# Fitting a minibinder to a Corallococcus DUF2019 protein

This site on a DUF2019 domain-containing protein from Corallococcus asks a binder to handle grease and charge together. Its hydrophobic residues favor burial, while their polar and charged neighbors need partners or access to water. All structures here are modeled, so every effect on binding is a prediction, not a measurement.

The target: MKADAWKKLSIEELMEKFQEASAKHGRLLDALKTRAANKEYDRVIAIEAELRGRGEKAQGGILSLLGDPEPGTRFWAATSALGFSSAEAERVLAELAKPPLSQVGLSAAVLLDAWRDGSYTPKWGQPVSPGNLDPG

The starting binder: NNDDDIEEKIKEARKAIERLEAFKREFQQAGKNGEIHPFFPHDPHSDKDGEKMLKRYLKRIEEYMDEVEKAKEEVKKKRQ

Backbone model:
């Protein structure tokens, strides 16, 4: 789906698409189907960017996904929630990283390491300066 | 009983090590093929960030394998 098509969806519809793409991404990673997983990665990133553009009113939906049954969805919800609910997001990532380890769990452990040493900065909460805007 | 519980924990540790070894082989193969790609929420267009994250993955896999081996050995001591 093109980026402009995401703008036509409600927050609720975007949350459904985010859950679907993130869950599928996690399952494909655990199946070691890396090329297919990368396609779903691109979808998750695009949907997350649109949700982030909707502002704080989308945060509640992301927080509700921290309890989702799918490990991939919990992981991706936590990557965003590190920017506005870091304590809960860290708990979710730590739980995913517990044995028995999956690819999603290993990704969660590595993300936690990067968050804790400052090398990962969530896009939620990043300042948007006027000079960074596209002139078009 | 206690012996069956211990043996089941040893089996679980062995399966975890086998899974970690499979993850390691997948990441090493991706590196050899020049197919470093994001398994993480990072810029997919940065090859250096991809290499850095791949190294973090491999280091973390080795740490997990060490932890599982230590736990397995502790469980084996309880059989005595």
């Amino acid at each position: 789906m093109k980026a402009d098509a995401w703008k036509k969806l409600s927050i609720e519809e975007l949350m459904e698409k985010f859950q679907e793409a993130s869950a599928k991404h996690g399952r494909l990673l655990d199946a070691l189907k890396t090329r297919a997983a990368n396609k779903e990665y691109d979808r998750v990133i695009a949907i997350e960017a649109e949700l982030r553009g909707r502002g704080e009113k989308a945060q509640g939906g992301i927080l509700s996904l921290l309890g989702d049954p799918e490990p991939g969805t919990r992981f991706w919800a936590a990557t965003s929630a590190l920017g506005f609910s870091s304590a809960e997001a860290e708990r979710v990532l730590a739980e995913l990283a517990k044995p028995p380890l999956s690819q999603v769990g290993l990704s969660a452990a590595v993300l936690l390491d990067a968050w804790r040493d400052g090398s990962y900065t969530p896009k939620w909460g990043q300042p948007v300066s006027p000079g960074n805007l596209d002139p078009g | 009983n206690n012996d069956d519980d211990i043996e089941e924990k040893i089996k679980e540790a062995r399966k975890a090590i086998e899974r970690l070894e499979a993850f390691k082989r997948e990441f090493q193969q991706a590196g050899k093929n020049g197919e470093i790609h994001p398994f993480f929420p990072h810029d997919p267009h940065s090859d250096k960030d991809g290499e850095k994250m791949l190294k973090r993955y491999l280091k973390r896999i080795e740490e997990y394998m060490d932890e599982v081996e230590k736990a397995k050995e502790e469980v084996k001591k309880k059989r005595q």

The 80-residue binder meets the target with two helices and the loop between them. Each candidate makes one or more mutations in the running best, initially this starting design.

## 1. What does F to E at position 27 do?

It underperforms in silico. In the binder's first helix, F27 rests against target Q103; with glutamate, the model cannot place the binder reliably. A negative charge may be unwelcome here.

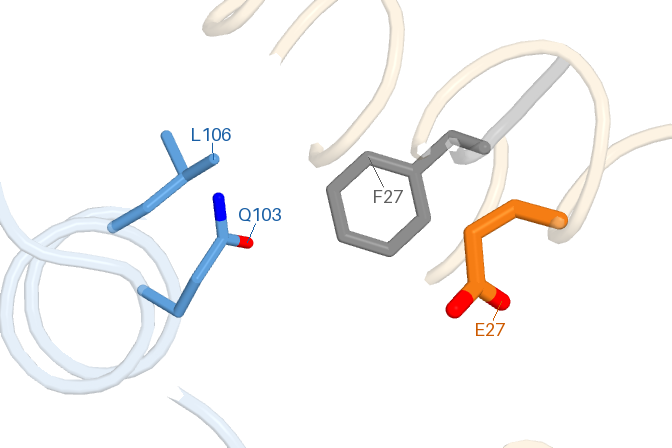
F to E at position 27 near target Q103 and L106, with the old side chain gray, the new one orange and target residues blue. The close-ups each come from a single predicted structure, whose polar contacts are dashed; the text counts only contacts that most of the models share.

## 2. How about F to S at position 27?

The prediction holds level, and the running best stays. Serine leaves target Q103, and binder Y57 loses its hydrogen bond to target S107. The ring appears dispensable, suggesting that glutamate's problem is its charge.

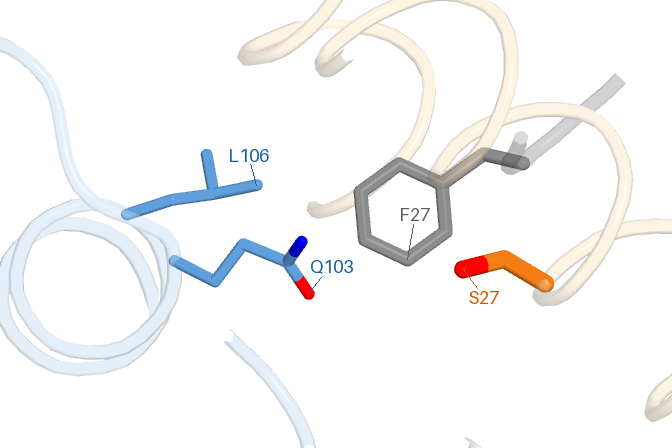
F to S at position 27, beside target Q103 and L106.

## 3. What follows from R to I at position 19?

This candidate ties in silico and is not kept. From the first helix, R19 hydrogen-bonds to the backbone of target L101, while isoleucine makes no lasting contact. That bond seems to contribute little.

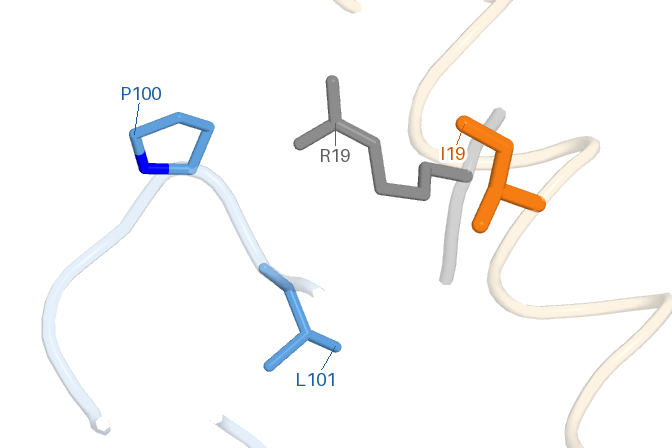
R to I at position 19, with target P100 and L101.

## 4. How does F to L at position 23 fare?

It underperforms computationally. F23, also in the first helix, lies against target L32, S102 and Q103. Leucine keeps Q103 and gains L106 but loses the others. Its shorter, branched shape may fit less well.

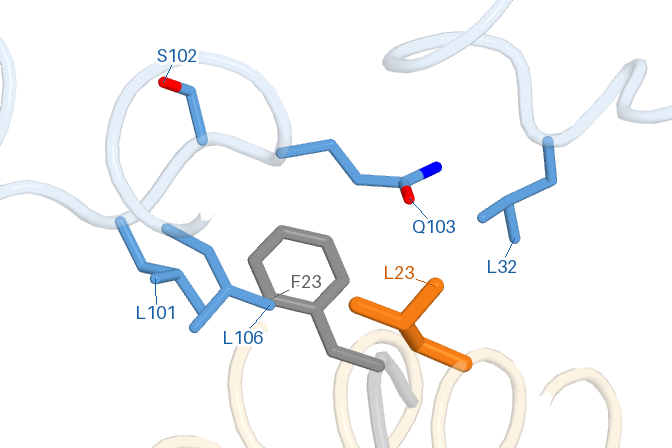
F to L at position 23, among target L32, S102, Q103 and L106.

## 5. Does F to V at position 39 matter?

The predicted result is about even, so F39 stays. Either loop side chain touches target L29, which may explain the tolerance, although binder E26 and R60 lose contact with target L32 and L106, respectively.

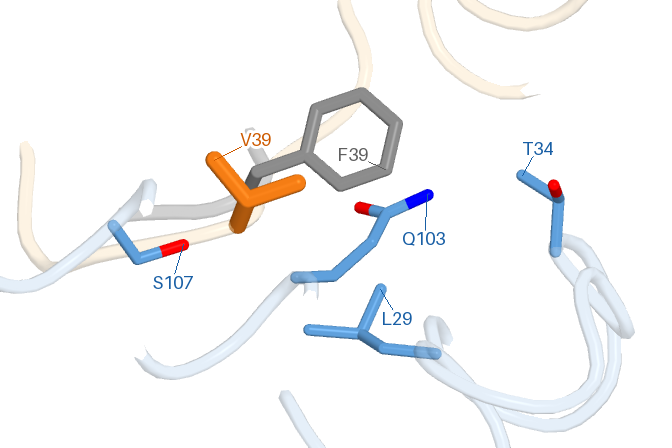
F to V at position 39, near target L29 and T34.

## 6. What about F to E at position 23?

The candidate underperforms in silico. The ring's contacts with target L32, S102 and Q103 give way to an uncertain binding mode. Burying a carboxylate in this partly greasy spot is probably costly.

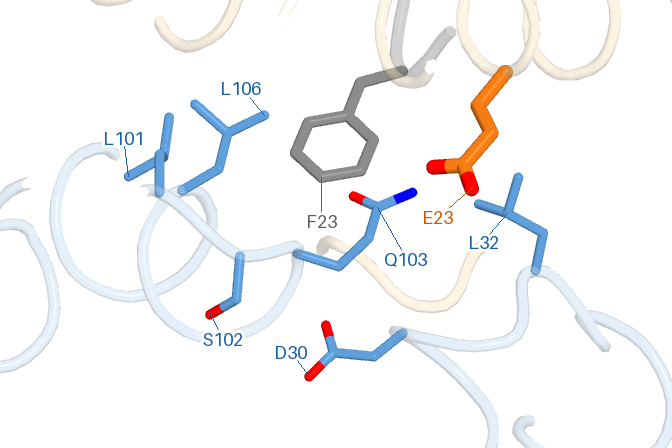
F to E at position 23, laid onto the earlier design's pose near target L32, S102 and Q103.

## 7. What comes of P to A at position 38?

It outperforms in silico and becomes the running best. The loop proline touches target Y41; alanine instead nestles against target N38 and hydrogen-bonds through its backbone to target H25 and N38. Unlike proline, alanine has a backbone NH and more freedom to bend, which plausibly lets the loop reseat.

Binder E35 gains a salt bridge to target R35, and binder H37 a hydrogen bond to target N38. Binder Y57 switches its hydrogen bond from target S107 to Q103.

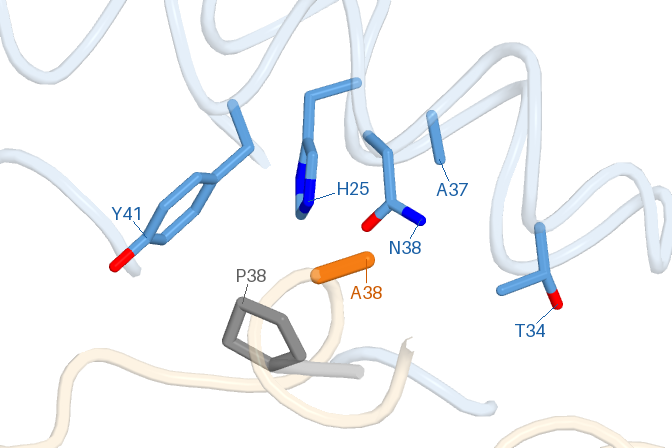
P to A at position 38, with target H25, N38 and Y41.

## 8. How do F to L at position 23, E to K at position 26 and M to V at position 53 combine?

They underperform by a wide computed margin. L23 retains only target Q103. K26 stays against target L32 but drops glutamate's hydrogen bond to T34. In the second helix, V53 loses methionine's contacts with target V110 and A114. Leucine has already fared poorly alone, but the blame here cannot be divided.

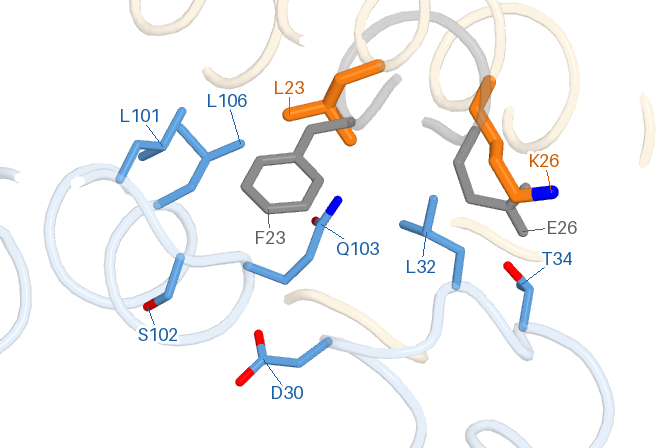
F to L at position 23 and E to K at position 26, near target L32, T34 and Q103.

## 9. What happens with F to M at position 23?

Methionine outperforms phenylalanine in silico and is carried forward. It keeps target S102, Q103 and L106 while giving up L32, so the contacts alone do not explain the gain. A flexible, unbranched, nonpolar chain may settle here better than a ring, leucine or glutamate.

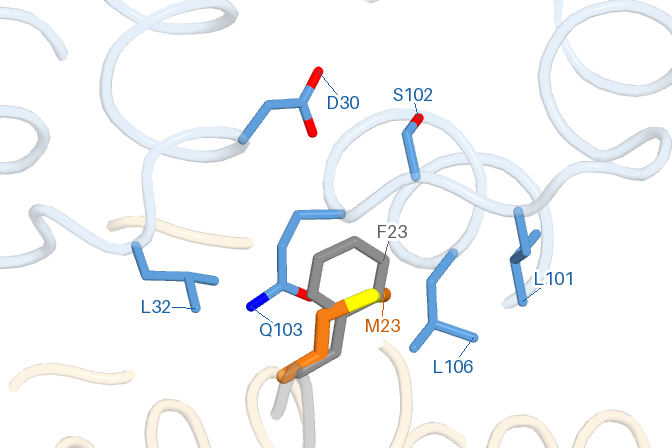
F to M at position 23, with target L32, S102, Q103 and L106.

## 10. What do E to L at position 26, M to Q at position 53 and Y to D at position 57 do together?

The trio underperforms heavily in silico, and no dependable pose emerges. In the running best, E26 engages target L32 and T34, M53 touches A114, and Y57 hydrogen-bonds to Q103 while covering L106 and V110. Aspartate may suit those hydrophobic neighbors poorly, but no mutation is isolated.

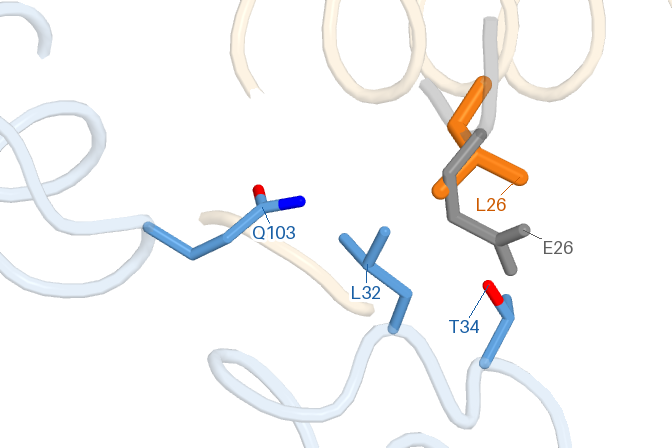
E to L at position 26, beside target L32 and T34.

## 11. Where do F to I at position 27, D to P at position 43 and Y to R at position 57 lead?

This set outperforms in silico, and all three enter the running best. I27 touches target Q103, which F27 no longer holds. In the loop, P43 grazes target Y41 and I45, where aspartate has no lasting contact.

On the second helix, R57 gives up tyrosine's contact with target V110, keeps L106, and hydrogen-bonds to S107 and to both the side chain and backbone of Q103. Binder M23 also gains a backbone bond to Q103. This network is a plausible contributor, though the credit belongs to the set.

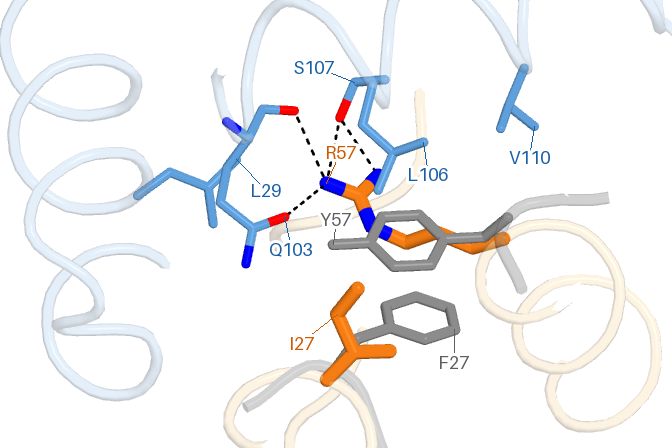
Y to R at position 57 and F to I at position 27, near target Q103, L106 and S107.

## 12. What is the effect of R to H at position 57?

Histidine underperforms in the prediction. It touches target L106 and V110 but loses arginine's hydrogen bonds to Q103 and S107, and binder M23 and I27 lose their links to Q103. Arginine's reach and hydrogen-bond donors likely matter.

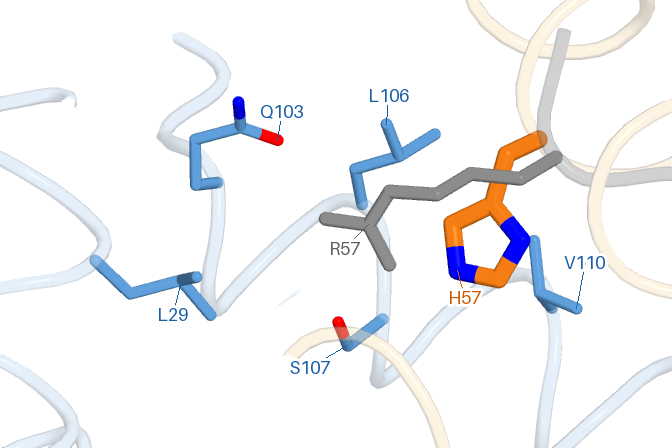
R to H at position 57, with target Q103, L106, S107 and V110.

## 13. And H to K at position 37?

The computed outcome is a draw, so H37 remains. Lysine keeps this loop position against target Y41, trades a backbone hydrogen bond to target N38 for simple contact, and adds a salt bridge to target D42. Water may blunt that bridge's value.

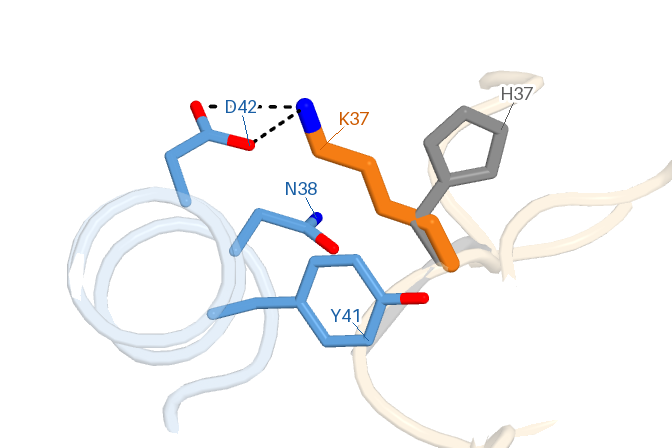
H to K at position 37, near target N38, Y41 and D42.

## 14. How do E to D at position 35, I to L at position 36 and Y to W at position 64 perform?

Together they underperform in silico. In the loop, D35 keeps the salt bridge to target R35 but loses the backbone bond to target N38, and L36 drops isoleucine's faint N38 contact. On the second helix, W64 spreads from target L101 onto G105 and L106 but forfeits tyrosine's hydrogen bond to the A97 backbone. The lost bonds may collectively outweigh the added packing.

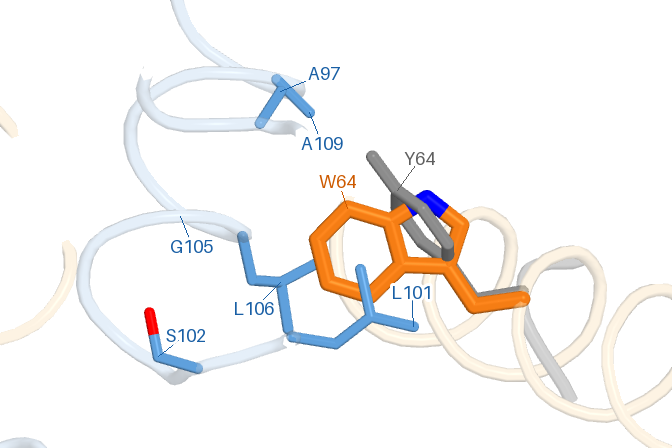
Y to W at position 64, among target A97, L101, G105 and L106.

## 15. What changes with F to L at position 39?

The candidate underperforms computationally. Leucine still touches target L29 and T34, but the backbone hydrogen bond to S107 disappears, as do those from binder M23 and H37 to target Q103 and N38. Valine's earlier tie argues against a simple size requirement; the reseated loop may be more sensitive.

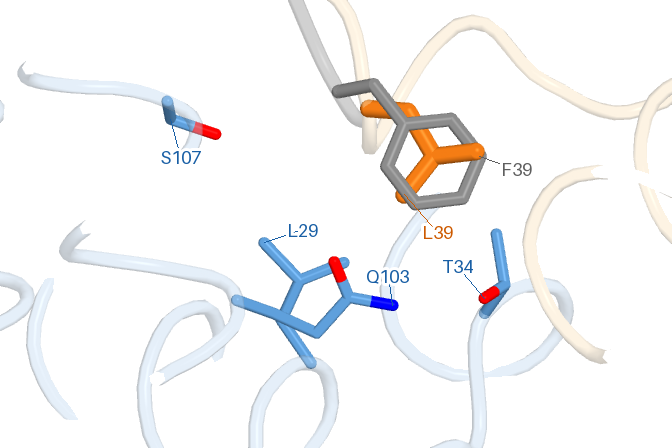
F to L at position 39, with target L29, T34 and S107.

## 16. What results from I to M at position 27, E to N at position 35 and P to L at position 41?

They underperform sharply in silico. M27 adds target L106 to its Q103 contact. Neutral N35 keeps the backbone bond to target N38 but loses the salt bridge to target R35. In the loop, L41 retains target L111 and swaps Y120 for F75. Lost charge pairing and lost proline rigidity are both possible causes.

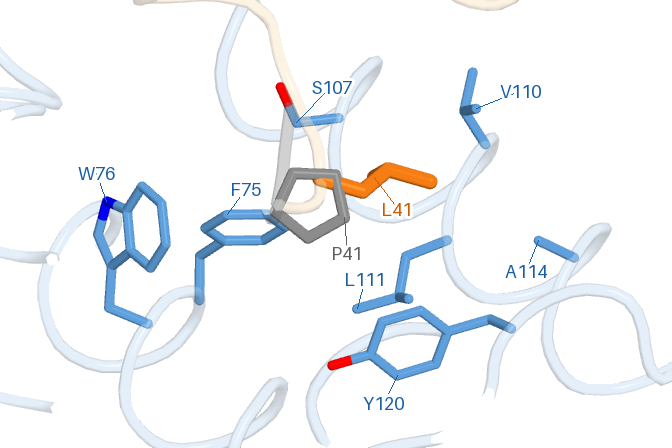
P to L at position 41, near target F75, L111 and Y120.

## What this target wants

The best design is candidate 11, carrying M23, I27, A38, P43 and R57. It far outperforms the start in silico, with a confidently modeled interface.

Its sequence: NNDDDIEEKIKEARKAIERLEAMKREIQQAGKNGEIHAFFPHPPHSDKDGEKMLKRRLKRIEEYMDEVEKAKEEVKKKRQ

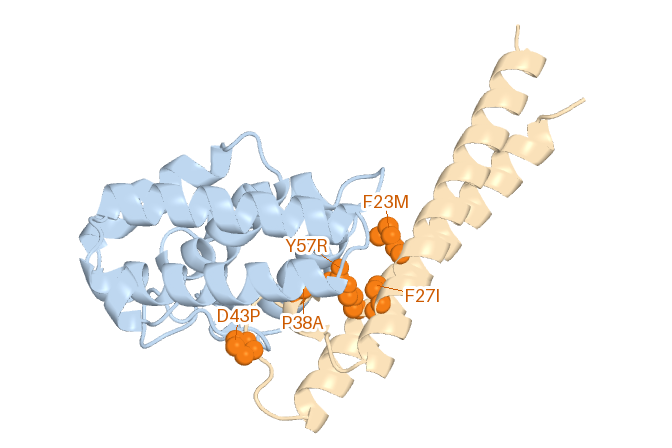
The final complex, with the target pale blue, the binder pale orange and side chains that differ from the start as orange spheres.

On the binder's first helix, the predictions favor flexible, nonpolar M23 against target L101, S102 and Q103. In the loop, they favor A38, whose backbone bonds to target H25 and N38, and F39 against target L29 and T34. On the second helix, they favor a long hydrogen-bond donor, R57, reaching target Q103 and S107.

Binder R56 and R60, never varied, pair with target D117 and D113. Binder E26, E35, P41 and Y64 also support the modeled interface, though their replacements appear only in combinations. Positions 19 and 37 look more forgiving.

The predictions disfavor glutamate at 23 or 27, leucine at 23 or 39, and histidine at 57. Overall, they favor close nonpolar packing that preserves the hydrogen bonds around target N38 and Q103.